Side-chain swaps in a nanobody against a PemK/MazF family toxin

The target was a type II toxin-antitoxin system PemK/MazF family toxin from Spirochaetales: MPKKQTFLSDAEKTPSGAKKRHLRIIITDPDNDQNQVIVSVTTLRYPSQDKSCVLLPGEHPFIKEKSIVDFKRTTVMSYIQIFNGIQKGLLIRKEDISDELLKRIQKAATKSKYISDEIKSMFVYF

The starting nanobody, numbered sequentially along its chain, was: QVQLQESGGGLVQAGGSLRLSCAASGHTFMIGRMGWFRQAPGKEREFVGAISTLRSRTSYADSVKDRFTISRDNAKNTVYLEMNNLKPEDTAVYYCAAAGAYYGGRYGPEYFDYWGQGTQVTVSS

Predicted structure:
């Protein structure tokens, strides 16, 4: 999938245990195994949250409140996972982010202590 | 949307071996990582080990390193925990867990989205 593309992850909880959907952002090109680094956006609510990359309302249509990139939830997904997730309606495509926002996220990700060296090795595919 | 089923628990003498299995079903293409936790009576659930389904990279708690091995069968969506040189302190309910994504280096229970019902392992002295 192209970097800068975004999607919502499926809400898996039953109605009694509602799980909030999060905006996910593809921040690398695919590596040789077709894997890409995905970051997660969450609302800024607690002082303990990592504020190394803050997002403001209006920087993306889905971002309606002051938010952060939650680097603790940085993931790796393959083309097959993303494509099948979209086709089955488990992932919901949203608007792309700007090149400027992508570069801000990539810079913060490079400096984050919450992203493993294994995932950081994929940053050559920025 | 993912279900996990453990099997293979039981009673074993100290120094013995046991192999646990965890079969995943449902939307298994969404699983990026599977792992094992354990909980002894009166204790918090603790991480045992995990394997990334994307790159087959394994990680283990220090207390089980070199005695326990995690492997997977991609065709069957099944992860195994091979436990060797078992000790009485390994006695616990063992839980299979899975995450919808690989959370690089993060192994707290809050980073796993799906859980099995648990299987009892009892190691007698």
């Amino acid at each position: 999938m192209p970097k800068k593309q975004t999607f919502l992850s499926d809400a898996e909880k039953t109605p009694s245990g509602a799980k909030k959907r999060h905006l996910r952002i593809i921040i690398t090109d695919p590596d040789n195994d077709q894997n890409q680094v995905i970051v997660s956006v969450t609302t800024l609510r607690y002082p303990s949250q990592d504020k190394s990359c803050v997002l403001l309302p209006g920087e993306h249509p889905f971002i309606k409140e002051k938010s952060i990139v939650d680097f603790k939830r940085t993931t790796v997904m393959s083309y097959i996972q993303i494509f099948n997730g979209i086709q089955k309606g488990l992932l919901i495509r949203k608007e792309d982010i700007s090149d400027e926002l992508l570069k801000r996220i990539q810079k913060a990700a490079t400096k984050s202590k919450y992203i493993s060296d294994e995932i950081k090795s994929m940053f050559v595919y920025f | 949307q993912v279900q996990l089923q453990e099997s293979g628990g039981g009673l074993v003498q100290a120094g013995g071996s046991l192999r646990l299995s965890c079969a995943a079903s449902g939307h298994t293409f969404m699983i990026g990582r599977m792992g094992w936790f354990r909980q002894a009576p009166g204790k918090e659930r603790e991480f045992v080990g995990a394997i990334s389904t994307l790159r087959s990279r394994t990680s283990y708690a220090d207390s089980v390193k070199d005695r326990f091995t995690i492997s997977r069968d991609n065709a069957k969506n099944t992860v195994y925990l091979e436990m060797n040189n078992l000790k009485p302190e390994d006695t616990a309910v063992y839980y299979c867990a899975a995450a919808g994504a690989y959370y690089g280096g993060r192994y707290g229970p809050e980073y796993f989205d799906y859980w099995g019902q648990g299987t009892q392992v009892t190691v007698s002295s």

All structures and outcomes here were computed by prediction, and none was measured in an assay.

Mutant 1. G104Q replaced a CDR3 glycine that grazed target T74, Y114, S116 and I119. It was predicted to bind about as well as the parent sequence, the best design so far, which gave way only to an improvement. The glutamine rested against target S116 and I119, but binder F29 lost its backbone hydrogen bond to target Q81, perhaps cancelling any gain.

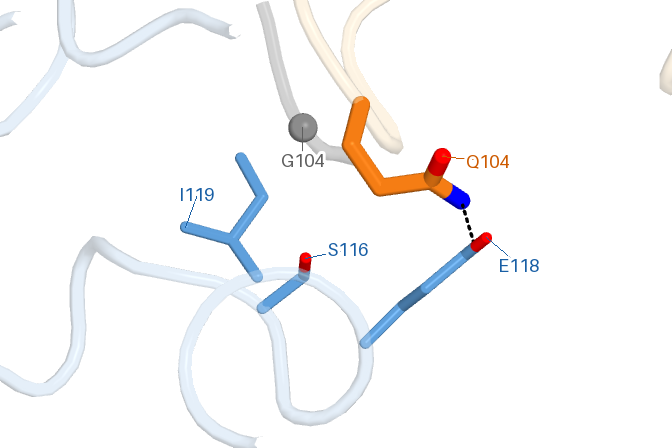
G104Q beside target S116, E118 and I119, with the old side chain gray, the new one orange and target residues blue. Dashes in these pictures mark polar contacts in a single prediction; the text goes by what most predictions agree on, which may be fewer bonds.

Mutant 2. A101W enlarged a CDR3 alanine that lay against target T75. The swap was computed to lower affinity. No reliable pose emerged, possibly because the indole was too bulky for so close an approach to the target strand.

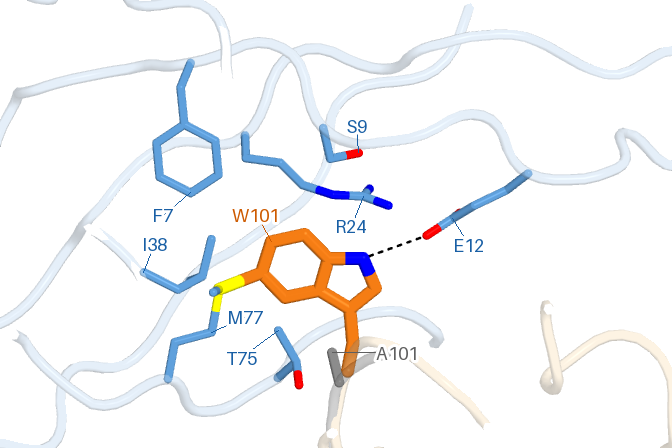
A101W with target F7, R24, T75 and M77.

Mutant 3. G32L+Y102H+Y103V+Y114H altered CDR1 and CDR3. G32 had skimmed target Q81, Y102 had hydrogen-bonded to target E118 and touched I119, Y103 had leaned on target R73, and binder Y114 had hydrogen-bonded to target E12. In the model, the set disfavored complex formation. The pose was uncertain, and the loss could not be assigned to any one swap.

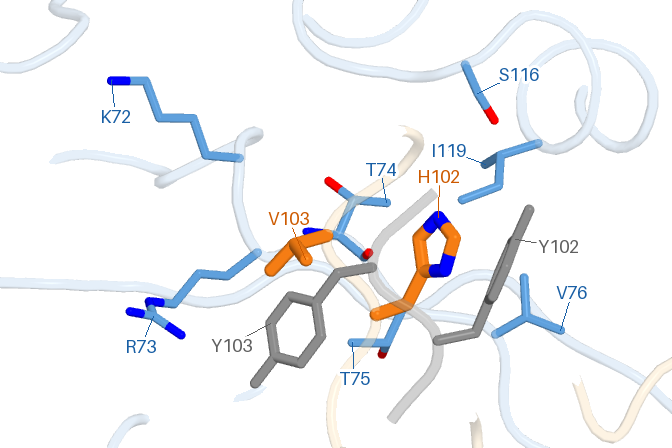
Y102H+Y103V on the parent pose, with target R73, T75 and I119.

Mutant 4. R55E reversed the charge of a CDR2 arginine that formed a salt bridge with target D31. The mutant was a weaker predicted binder than the parent sequence. It had no dependable pose; a carboxylate near target D31 and E118 would probably be repelled.

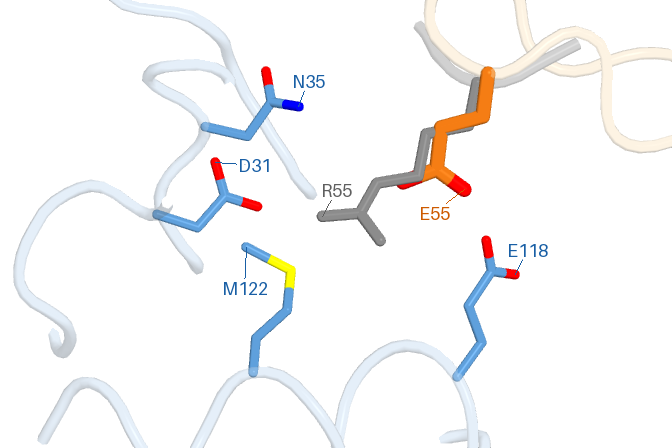
R55E on the parent pose, with target D31, N35 and E118.

Mutant 5. F29Y+R55V+E110A+D113Y touched all three loops. F29 in CDR1 had lain against target N84, K88 and L90, with its backbone bonded to Q81, and R55 had paired with target D31. In CDR3, E110 had brushed target R73, while D113 had no lasting contact. The combination was predicted to reduce affinity. Without a trustworthy pose, the cause remained open.

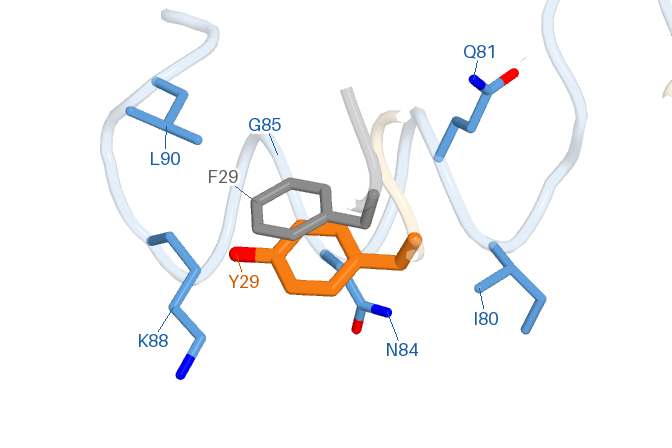
F29Y with target Q81, N84, K88 and L90.

Mutant 6. F29L+G32D+Y111W+Y114T changed the same phenylalanine, the glycine near target Q81, a CDR3 tyrosine grazing target K72 and R73, and the tyrosine bonded to target E12. Complex formation appeared less favorable in the prediction. No pose was well defined. Removing aromatic contacts may have mattered, although no swap was isolated.

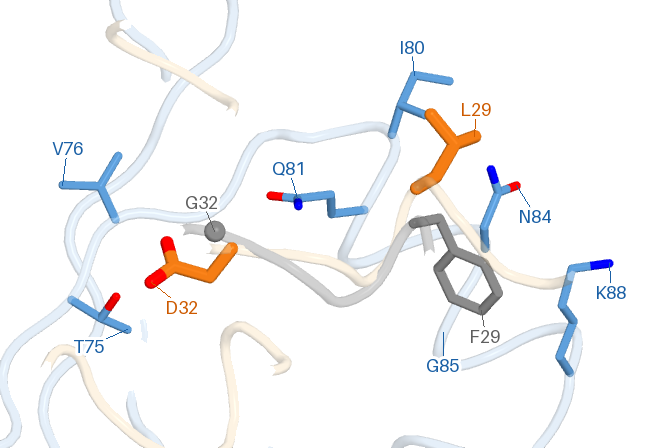
F29L+G32D with target Q81, N84 and K88.

Mutant 7. Y103E replaced the CDR3 ring that rested on target R73. The resulting nanobody was expected to bind more weakly. It could not be placed reliably, suggesting that a possible charge pair with the arginine was no substitute for the tyrosine.

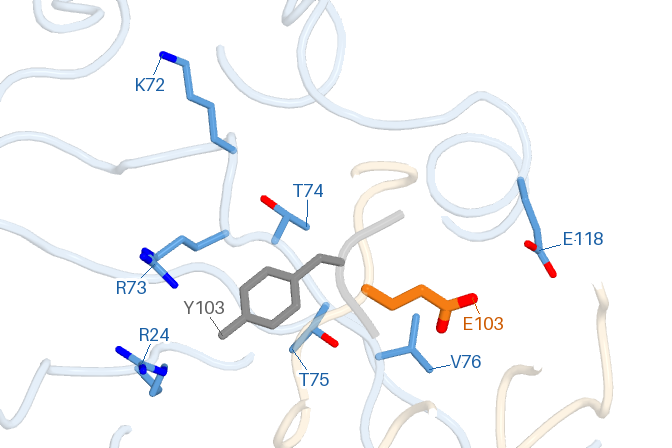
Y103E with target K72, R73 and T75.

Mutant 8. G32K+L54N+R55T+Y102I changed residues that had met target Q81, V76, D31 and E118, respectively, with L54 lying in CDR2. The set was modelled as affinity-lowering. Its pose was unresolved. Putting a polar asparagine against target V76 was one plausible cost among several.

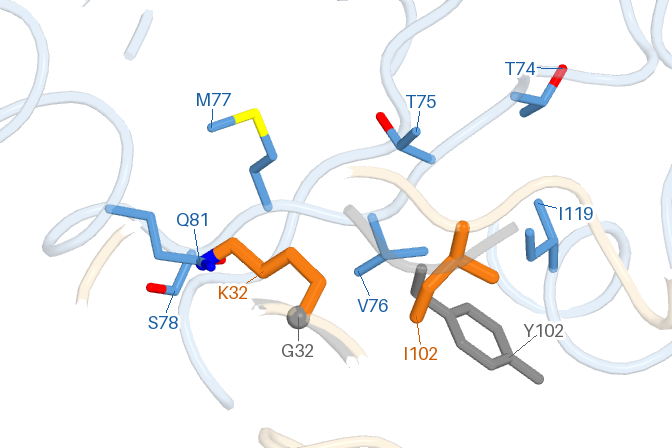
G32K+Y102I on the parent pose, with target T75, V76, Q81 and I119.

Mutant 9. R55L put a hydrophobic residue in place of the arginine paired with target D31. The swap was predicted to favor complex formation, and this mutant became the parent sequence. The leucine only grazed target N35 and E118, but binder Y102 gained a backbone-to-backbone hydrogen bond with target V76. The backbones of binder M30 and G100 now bonded to target Q81 in place of F29, and binder R106 left target Y114. The salt bridge was thus dispensable, and the benefit probably came from better seating of the neighboring loops.

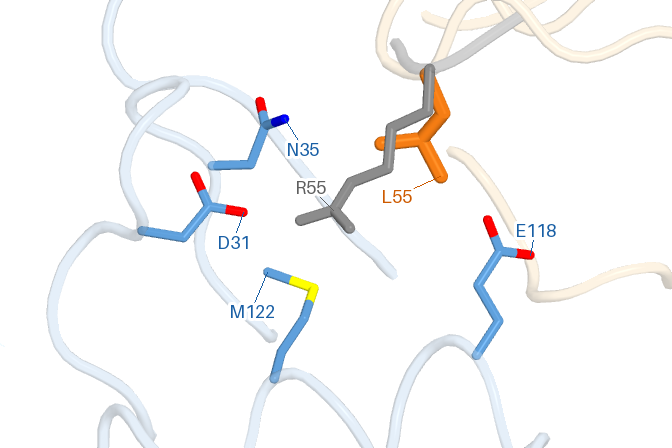
R55L with target D31, N35 and E118.

Mutant 10. L54G+G100E+Y103E+G104Y was built on the new parent sequence. There, L54 touched target V76, M77 and Q81, the G100 backbone bonded to target Q81, Y103 lay on target R73 and T75, and G104 skimmed target S116 and I119. The mutant was a far weaker predicted binder. No credible pose was found. Y103E had already been unfavorable alone, and losing the leucine's packing may have added to the cost.

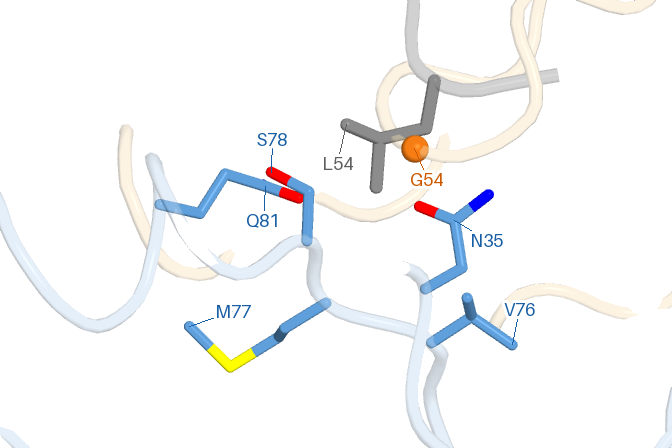
L54G with target V76, M77 and Q81.

Mutant 11. Y102F removed the hydroxyl from a tyrosine that hydrogen-bonded to target E118 and met target V76 through both packing and a backbone bond. Computed affinity fell. The phenylalanine made only glancing contact with target T74 and T75, and binder R106 lost its hold on target K72. The hydroxyl had probably helped to anchor the loop in this arrangement.

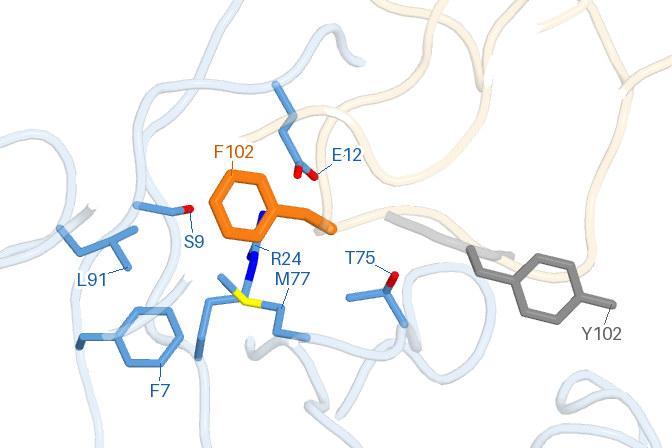
Y102F, with the old binder laid onto the new pose, near target F7, R24, T75 and M77.

Mutant 12. Y103R introduced a positive charge where the tyrosine lay against target R73 and T75. Predicted complex formation was essentially unaffected, and the parent sequence was kept. The pose shifted: the arginine reached target E12, and its backbone and that of binder A101 bonded to target T75. Binder F29 regained its bond to target Q81, while M30 and G100 lost theirs. The binder seemed to have traded one set of contacts for another of similar worth.

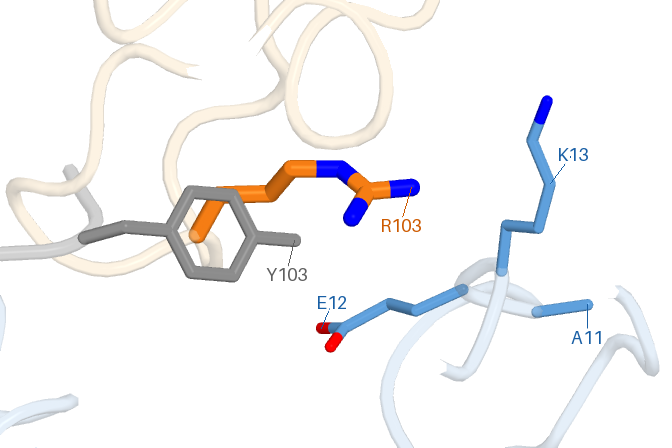
Y103R, with the old binder laid onto the new pose, near target A11, E12 and K13.

Mutant 13. G105Y added a ring to a CDR3 glycine with no persistent target contact. The mutant was expected to bind much more weakly. It lacked a reliable pose, and no lost contact explained the result. The loop may have needed glycine's flexibility or small size.

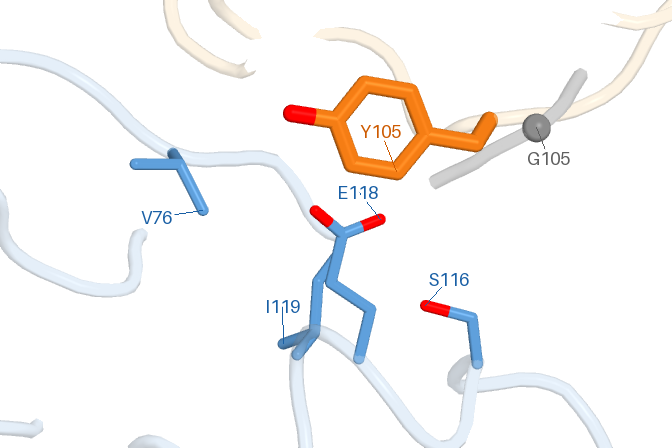
G105Y with target V76, S116, E118 and I119.

Mutant 14. L54Y+A101P+Y103K+G104S changed the leucine on target V76, M77 and Q81, the alanine on target T75, the tyrosine on target R73 and T75, and the glycine near target S116 and I119. The set sharply lowered predicted affinity. The pose was indeterminate; crowding by the larger residue at binder position 54 was possible but untested.

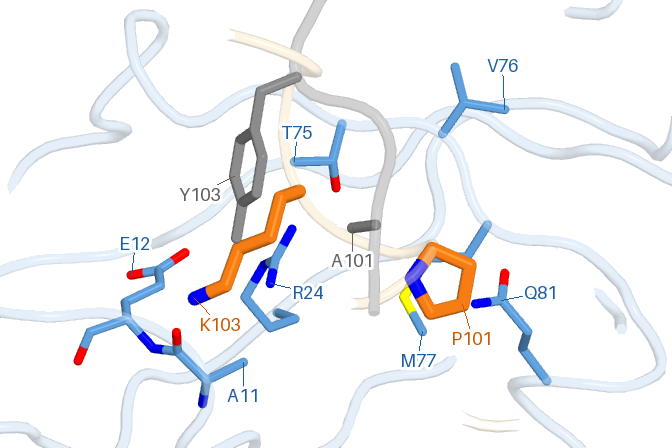
A101P+Y103K on the parent pose, with target E12, T75 and M77.

Mutant 15. L55E+A101N+Y103E+D113Y replaced residues that had lightly touched target N35 and E118 (L55), rested on target T75 (A101, Y103) and R73 (Y103), or brushed target E12 (D113). The model strongly disfavored this complex. No firm pose resulted, consistent with the earlier cost of each glutamate alone.

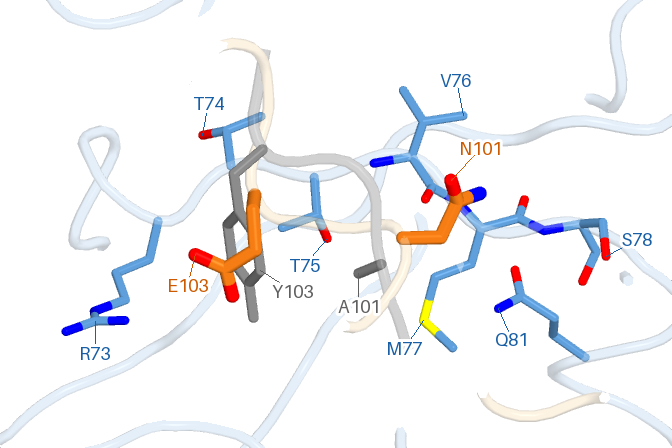
A101N+Y103E on the parent pose, with target R73, T75 and V76.

Mutant 16. A101P stiffened CDR3 at the alanine contacting target T75. The mutant was predicted to be a weaker binder. Proline kept that contact, so packing did not explain the decline; its backbone constraint may have suited this pose poorly.

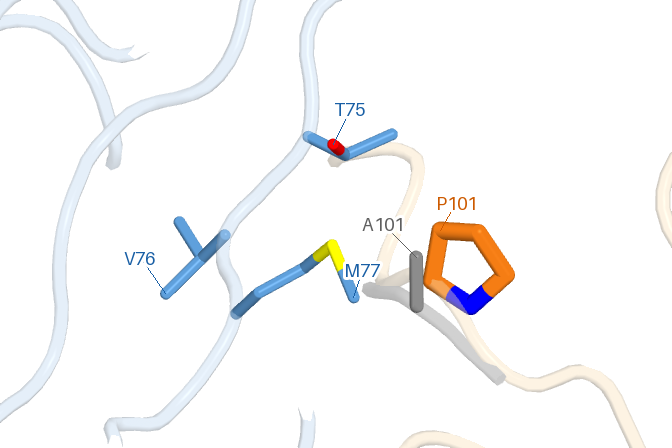
A101P with target T75, V76 and M77.

Mutant 17. Y103F took the hydroxyl from the ring lying on target R73 and T75. The swap was computed to be affinity-lowering. The pose became uncertain, although the hydroxyl had no identified bond. Since arginine was tolerated, a polar, hydrogen-donating tip may have been useful here.

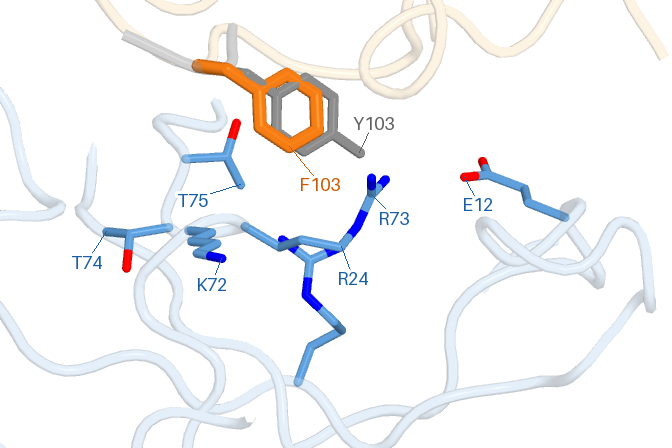
Y103F with target E12, R73 and T75.

Mutant 18. L54P+A101P+Y102F+Y103R changed the leucine on target V76, M77 and Q81, together with the CDR3 stretch that met target R73, T75, V76 and E118. The set was predicted to favor complex formation greatly, and it became the parent sequence. In a shifted pose, F102 nestled among target F7, S9, R24, I38, T75 and M77, with its backbone bonded to R73. P101 made a backbone bond to target T75 and touched M77, R103 reached target E12, and P54 lay against target N35, V76 and M77. Binder L55 settled on target V76, and binder F29 and I31 bonded to target Q81 in place of M30 and G100.

Alone, A101P and Y102F had been unfavorable and Y103R neutral, while L54P was never isolated. The swaps probably cooperated to seat the phenyl ring in a largely hydrophobic pocket.

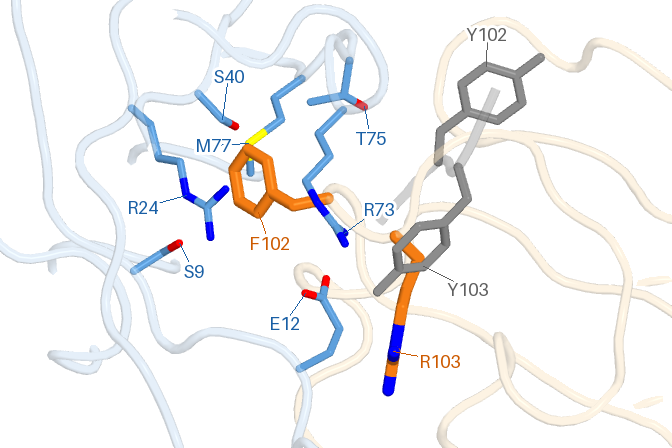
Y102F+Y103R, with the old binder laid onto the new pose, near target S9, E12, R24, T75 and M77.

The best design overall was therefore L54P+R55L+A101P+Y102F+Y103R, which had a confidently modelled interface and was predicted to bind far better than the starting nanobody: QVQLQESGGGLVQAGGSLRLSCAASGHTFMIGRMGWFRQAPGKEREFVGAISTPLSRTSYADSVKDRFTISRDNAKNTVYLEMNNLKPEDTAVYYCAAAGPFRGGRYGPEYFDYWGQGTQVTVSS

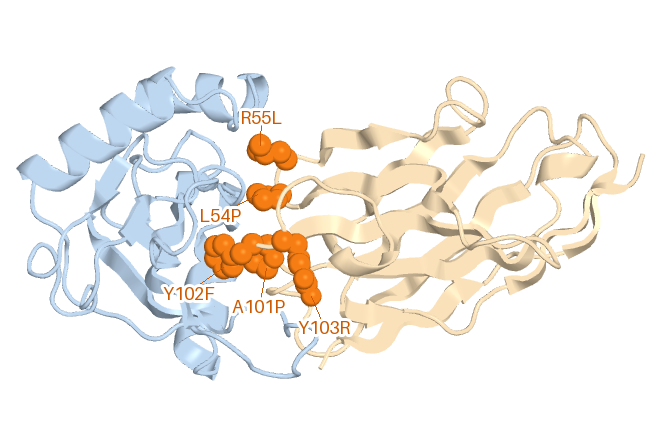
The final complex, with the target pale blue, the binder pale orange and the changed side chains as orange spheres.

The predictions favored a binder that covered the target strand from T75 to M77 and the helix bearing Q81. In CDR3, they preferred proline at 101, a phenyl ring at 102 in the pocket by target F7, I38 and M77, and arginine at 103 toward target E12, but only as a set and alongside P54. In CDR2, nonpolar P54 and L55 suited the surface around target V76, with binder R57 against target E118. CDR1 retained H27 and F29 against target L90, and backbone bonds to target Q81. The predictions argued against glutamate at binder positions 55 and 103, phenylalanine at 103, and large rings at 101 and 105. They also cautioned against discarding a swap on its solo result, since a side chain that suited one pose poorly could suit another well.